# A helical minibinder meets an ORF6N domain-containing protein

The starting design is a 63-residue minibinder, two helices joined by a loop, with no reliable predicted placement on its target, a bacterial ORF6N domain-containing protein. All structures and mutation effects here are inferred from computer predictions rather than measured.

Target (possibly one domain of the protein): MDQLVPIEGIEAKILLIRGQKVMLDRDLAELYEVPTKRLNEQVKRNVKRFPEDFMFQLTKEERLEVVAICDHLKPLKHSSQLPYAFTEQGVLMLSSVLNSERAILVNIQIMRTFTKLRRILASHEDLRKKIEAMENKYDIQFKAVFDAIKSLMSPPTKE

Starting binder: QKTKKERREELKELREDLQDLKEMVEYYRAKSSHSPSEKRIFSQIISLIDYMLDIVDEQEKKQ

Folding the sequences together gives this model.
Amino acid sequence: MDQLVPIEGIEAKILLIRGQKVMLDRDLAELYEVPTKRLNEQVKRNVKRFPEDFMFQLTKEERLEVVAICDHLKPLKHSSQLPYAFTEQGVLMLSSVLNSERAILVNIQIMRTFTKLRRILASHEDLRKKIEAMENKYDIQFKAVFDAIKSLMSPPTKE
Amino acid sequence: QKTKKERREELKELREDLQDLKEMVEYYRAKSSHSPSEKRIFSQIISLIDYMLDIVDEQEKKQ
Repeated sequence: MDQLVPIEGIEAKILLIRGQKVMLDRDLAELYEVPTKRLNEQVKRNVKRFPEDFMFQLTKEERLEVVAICDHLKPLKHSSQLPYAFTEQGVLMLSSVLNSERAILVNIQIMRTFTKLRRILASHEDLRKKIEAMENKYDIQFKAVFDAIKSLMSPPTKE
Repeated sequence: QKTKKERREELKELREDLQDLKEMVEYYRAKSSHSPSEKRIFSQIISLIDYMLDIVDEQEKKQ
């Protein structure tokens, strides 16, 4: 096991926002052992690599939601800037703009963690079939909740 | 377009399906005791199912 950081620590930093599995800029910076400001500077210099489906800034309401459910994010409550969230594809793109051996190796661990979470639904086929059957059977008013469940357990929806 | 009888039967089926889904997820959560990330994901799914059950309960009261 070639781990630079505990797997549980990475898993605890993956959040569900807008139906997407994401990680926040400050959590990524902590894992990479770089200042958040430096990470964000590299992203800004390469903004064309980070379309809206790779990276987005949290709204004030989204910040309140994550602060309410994640103890390690409580300091965000008083931050002057709203954090950026990176989807799996955005985290993958960070490896192309960070010039650090640690960032590369940690990013490999983060990608493996996303892969593990993606496979939950695939490894529980009876659960997947039940969710899909219900989605096809019932009114569209519940579709958003079924989509949220599928997003927690599915591969990224973008190509 | 749907009759009151058809709507009532649809809500009953939905409740039963949600309860069945919840039991399936609870079973897998119990099996994942050595994987905190899977256990947390299944717990989040259970919370979403419970939210849907609350909506069904409210819909049945309006009948």

Each trial mutates the working design, the best binder so far, and is judged against it.

## The start of helix 2

Trial 1, S37L, improves predicted affinity and is kept. The binder now takes up a defined position, with its L37 against target I14 and L117. Leucine probably gives this hydrophobic pair an anchor that small, polar serine cannot.

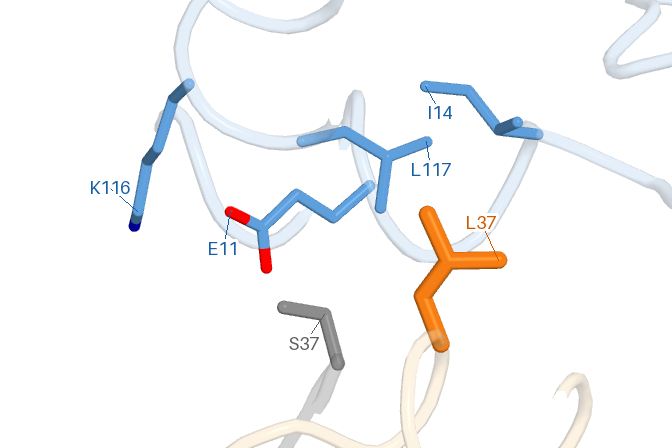
S37L with target E11, I14, K116 and L117, showing the old side chain in gray, the new in orange and target residues in blue. Only one of the repeated predictions is pictured each time, with dashes for its possible hydrogen bonds; the text goes by what most predictions agree on, which may be fewer bonds.

## Along the two helices

Trial 2 pairs L14M with P36T, and the result is a tighter predicted binder. Flexible methionine lies against target Y138 and F142 as leucine does, though without the backbone hydrogen bond to Y138. Threonine grazes target E11, where proline has no lasting contact. Either could account for the gain, and both carry forward.

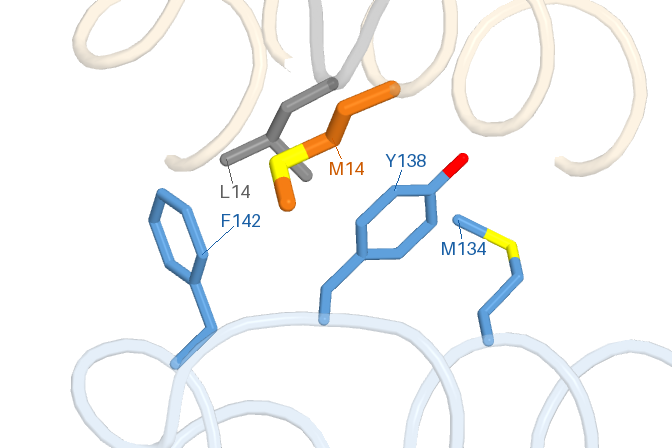
L14M with target M134, Y138 and F142.

In trial 3, the predicted outcome for D17A, L21F, I41N and I55L is a large loss, and the binder can no longer be placed reliably. Alanine cannot reproduce binder D17's salt bridges to target K130 and K137, and I41N puts a polar group among target L16, L117, L121 and L152. Both are plausible culprits, but neither is isolated.

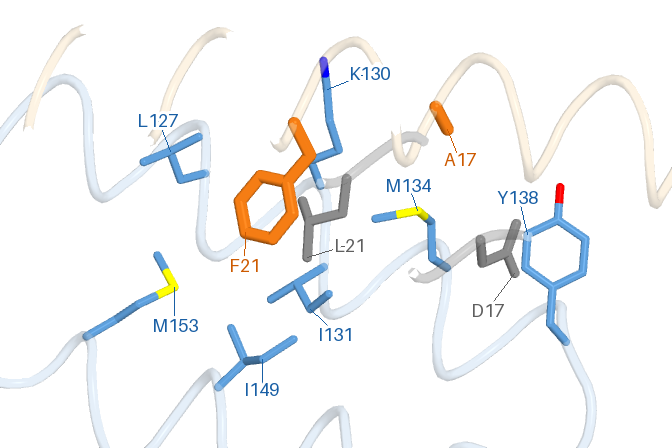
L21F and D17A with target L127, K130, I131, M134 and Y138.

Trial 4's E13W, M14I, L21V and F42S make predicted binding much weaker, again with no settled position. Tryptophan cannot form glutamate's salt bridge to target K137, valine has less reach toward target L127 and I131, and serine replaces a ring that rests on target H124. These costs may add up.

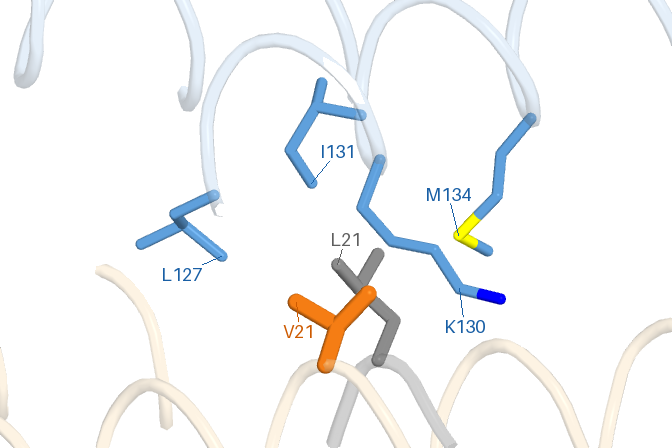
L21V with target L127, K130, I131 and M134.

Trial 5, R40Q with I55T, greatly improves predicted affinity, and both stay. Arginine hydrogen-bonds to the target backbone at E11 and I14, whereas glutamine bonds to it at L16 and nestles against target L15, L16 and I69. Binder H34 also gains contacts with target E8 and A12, while position 55 still meets target F142. An amide suits exposed strand backbone, making Q40 an attractive explanation, though it is never tested alone.

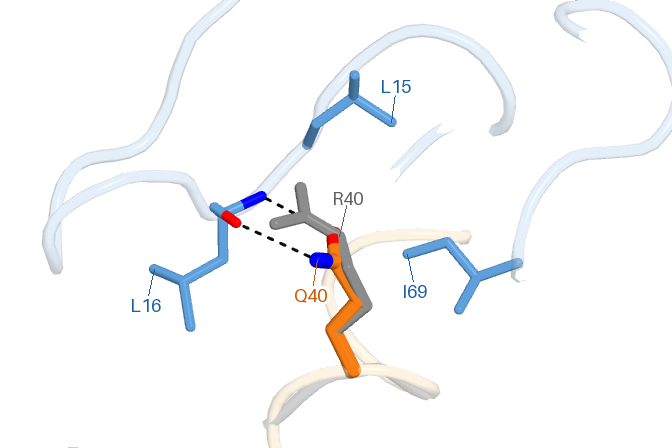
R40Q with target L15, L16 and I69, the old binder overlaid on the new pose.

Trial 6 brings E10Y, D20E, E38L and F42Y, giving a tighter predicted binder. Binder Y10 adds a hydrogen bond to the backbone of target D139, and the longer acid E20 reaches target K130 for a salt bridge. Leucine extends position 38's contact from target L117 to I120 and L121, a greasy patch ill suited to glutamate. Binder Y42 keeps target H124, hydrogen-bonds to it and picks up target L121. All four join the working design and share the credit.

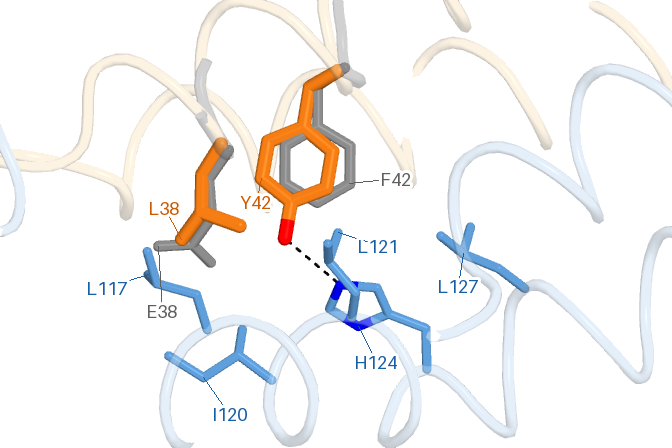
E38L and F42Y with target L117, I120, L121, H124 and L127.

## The edges of the interface

For trial 7, T36L with Q44Y, the prediction is a large loss. Threonine hydrogen-bonds to the target backbone at E11 and A12, but leucine only brushes target I69 and C70. Tyrosine presses against target L16, G19 and L152, a surface glutamine hardly reaches. Binder H34 and L37 also lose backbone hydrogen bonds, suggesting that this end is unseated.

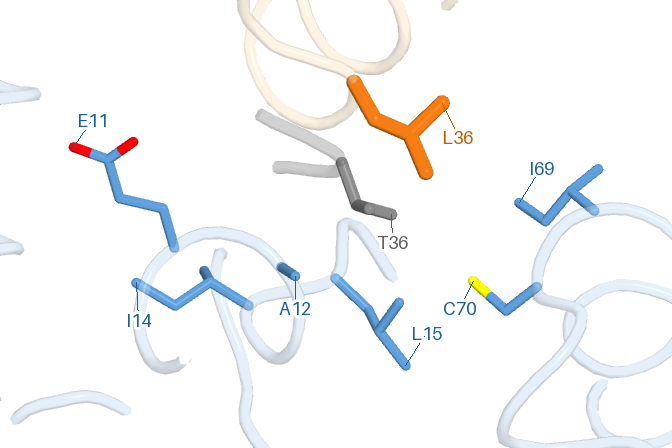
T36L with target E11, A12, I14, L15, I69 and C70.

In trial 8, E13D makes predicted binding about the same, so E13 stays. The shorter aspartate gives up the salt bridge to target K137, but keeps a backbone hydrogen bond with target Y138 and leans on that residue. This particular salt bridge appears dispensable.

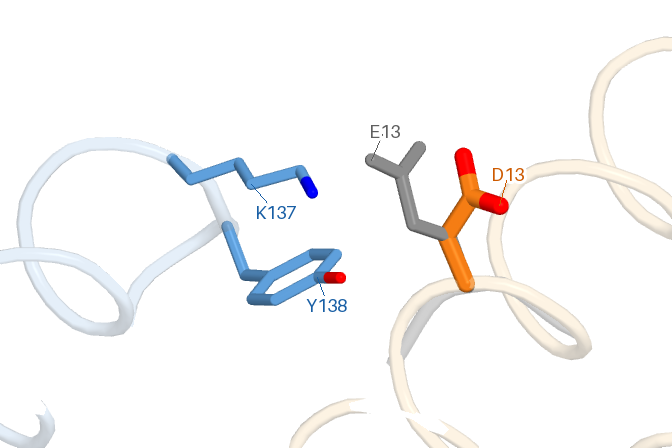
E13D with target K137 and Y138.

Trial 9, Y10H with Q44Y, sharply weakens predicted affinity. Histidine still touches target Y138 but misses the hydrogen bond to target D139. Binder Y44 again meets target L16, G19 and L152, while binder H34 and T36 lose backbone bonds. The resemblance to trial 7 casts suspicion on the shared mutation.

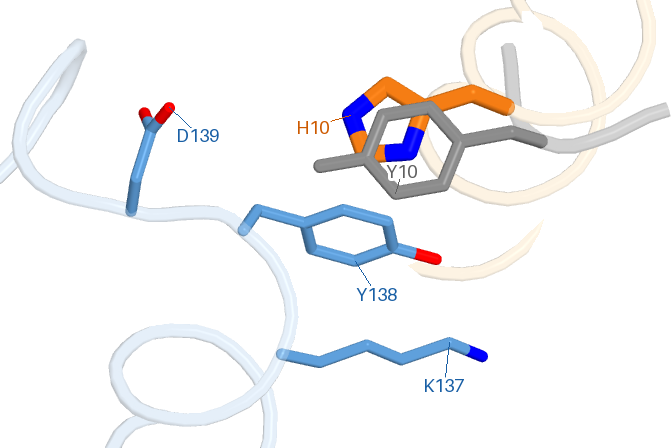
Y10H with target K137, Y138 and D139.

## The central face and the helix 2 tip

Trial 10 tests Y10M, E20W, Y28K and I45W, producing a looser predicted binder. The first two lose the hydrogen bond to target D139 and the salt bridge to target K130. Lysine swaps a hydrogen bond to target D126 for a salt bridge, and binder W45 adds target H124 and L127 to isoleucine's contacts. The wider footprint apparently does not offset the other changes.

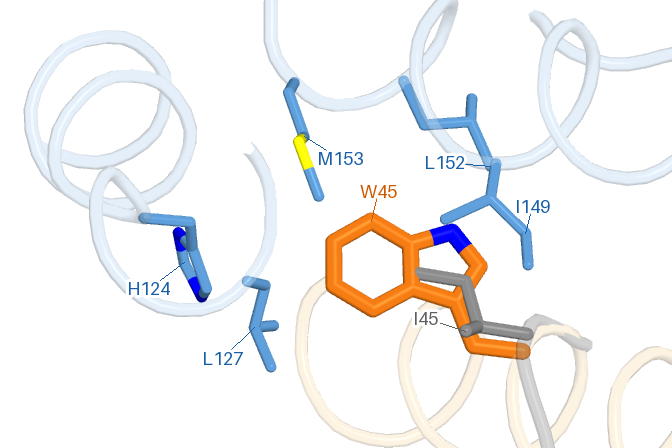
I45W with target H124, L127, I149, L152 and M153.

The predicted outcome of trial 11, T36I, is a wash, and threonine remains. Isoleucine loses the hydrogen bonds to target E11 and A12 but fits against target A12, L15 and C70. Its branched shape resembles threonine's, so packing may compensate.

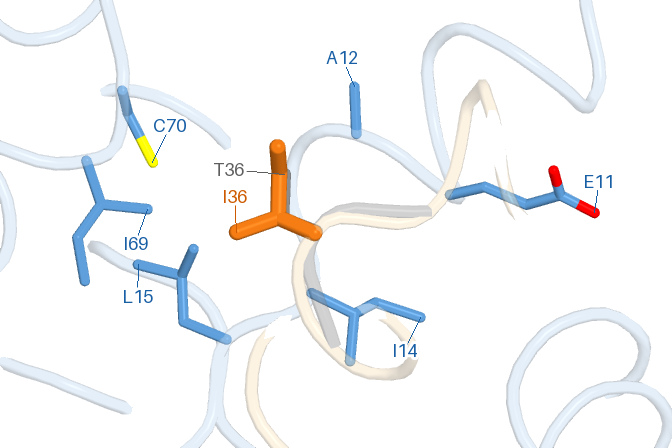
T36I with target E11, A12, I14, L15, I69 and C70.

In trial 12, L37K makes predicted binding much weaker. Lysine still reaches target I14 and L117, but loses leucine's contacts with target L16 and K21, and binder H34 lets go of target E8 and A12. The likely cost is a charge in a hydrophobic site, consistent with leucine also beating serine here.

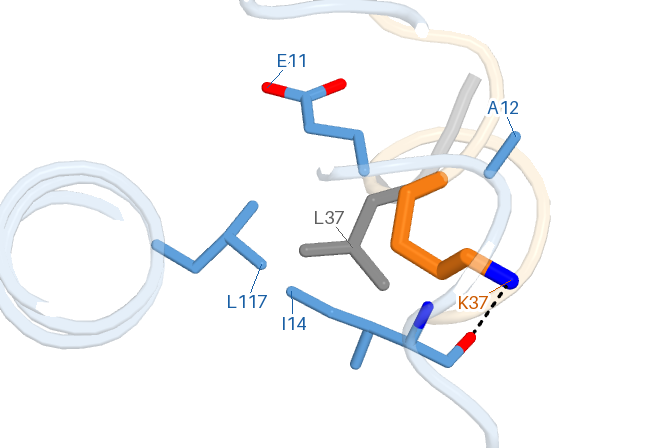
L37K with target E11, A12, I14 and L117, the old binder overlaid on the new pose.

## Facing the target's C-terminal helices

Trial 13, M14F with D17Y, weakens predicted affinity. Phenylalanine adds contacts with target M134 and F146. Tyrosine, however, retains only target M134, losing aspartate's salt bridges to target K130 and K137 and its hydrogen bond to target Y138. That polar network may be worth more than the extra aromatic packing.

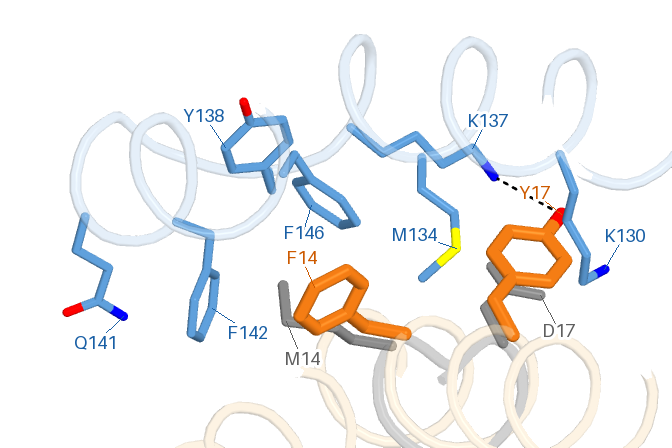
D17Y and M14F with target K130, M134, K137, Y138, F142 and F146.

Trial 14 combines L18R and I45Y, yielding a far looser predicted binder. Arginine only skims target M134, a hydrophobic partner better matched to leucine. Tyrosine keeps isoleucine's partners, adds target L127 and hydrogen-bonds to the backbone of target M153. Further along, binder L48 and V56 lose target V145 and F142, so the larger side chains may be shifting the helices.

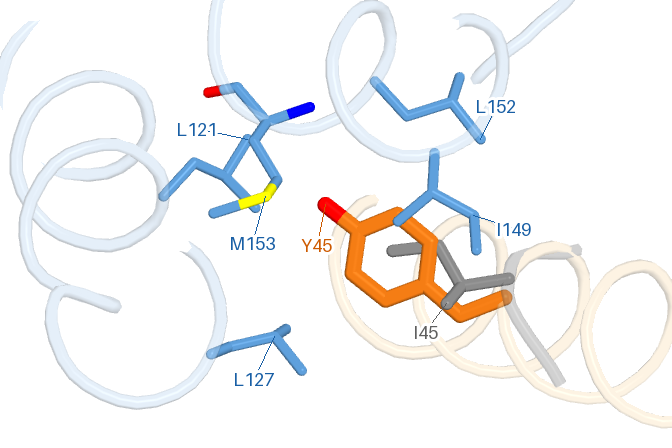
I45Y with target L121, L127, I149, L152 and M153.

For trial 15's V25K, Y42I, I49L and V56I, the predicted result is a large loss. Position 25 parts from target L127, and position 42 from target L121 and H124. The other two keep their contacts, which points toward the new charge or the missing ring without separating them.

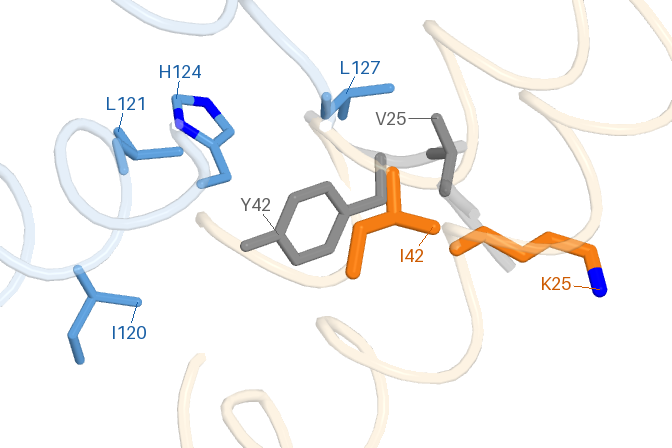
Y42I and V25K with target I120, L121, H124 and L127.

## The binder's loop and the target's strand

In trial 16, H34F and Y42R make predicted binding much weaker. Phenylalanine leaves histidine's partners, target E8 and A12, for a patch including target T113, K116 and I120. Arginine finds no lasting partner in place of tyrosine's hold on target L121 and H124. A displaced loop, the lost ring or both could be responsible.

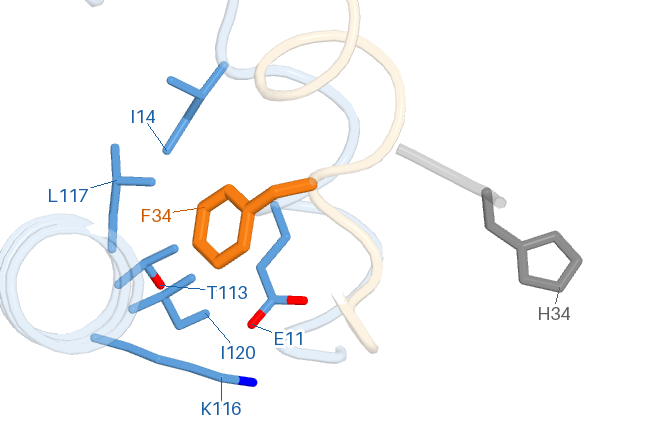
H34F with target E11, I14, T113, K116, L117 and I120, the old binder overlaid on the new pose.

Trial 17, Q44Y alone, sharply weakens predicted affinity. Glutamine's glancing contact becomes fuller packing against target L16, G19 and L152, yet binder H34 and T36 lose their backbone bonds to target A12 and E11. The ring may lever the loop away. This mutation could explain trials 7 and 9 by itself, so the effects of T36L and Y10H remain unknown.

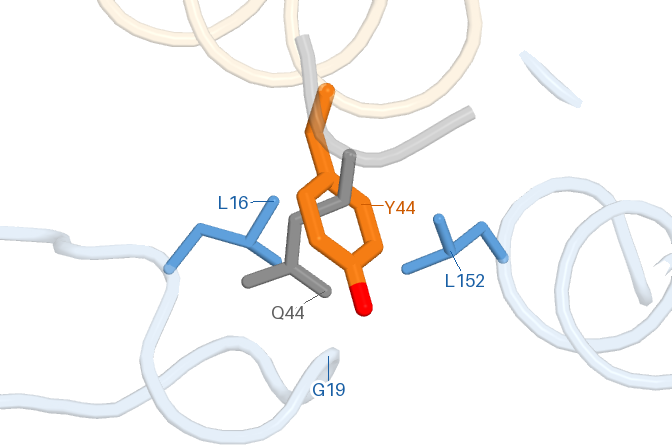
Q44Y with target L16, G19 and L152.

## The whole interface

The best design comes from trial 6 and is predicted to bind far better than the start, with a confidently modelled interface. It carries E10Y, L14M, D20E, P36T, S37L, E38L, R40Q, F42Y and I55T.

Final binder: QKTKKERREYLKEMREDLQELKEMVEYYRAKSSHSTLLKQIYSQIISLIDYMLDTVDEQEKKQ

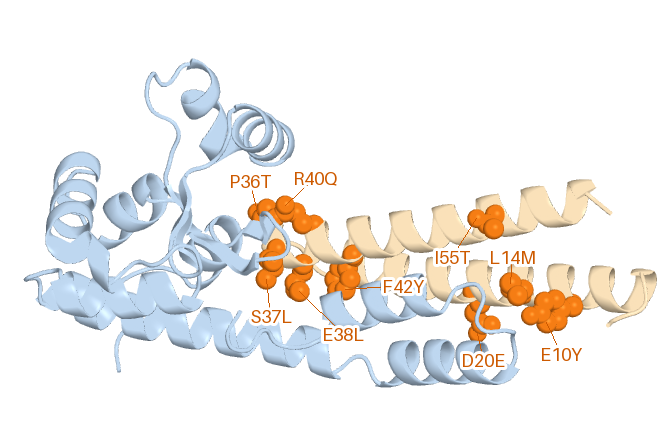
The final complex, with the target in pale blue, the binder in pale orange and side chains changed from the start as orange spheres.

The predictions favor a hydrophobic face on helix 2. The clearest case is leucine at binder position 37, against target I14 and L117. Binder L38, I41, I45, L48 and M52 continue that face, and grouped mutations support a tyrosine at 42 to meet target H124.

On helix 1, also judging from grouped mutations, they favor acids at 17 and 20 for the target's lysines, tyrosines at 10 and 28 for packing and hydrogen bonds, and moderately sized hydrophobic residues at 14, 18, 21 and 25. Position 13 accepts either acid.

Around the loop, the favored design holds the target's backbone through binder H34, T36, L37 and Q40, although isoleucine serves about as well at 36. The predictions argue most directly against lysine at 37 and tyrosine at 44, and more tentatively against large rings at 17 and 45. Added bulk is best avoided wherever it costs contacts elsewhere along the binder.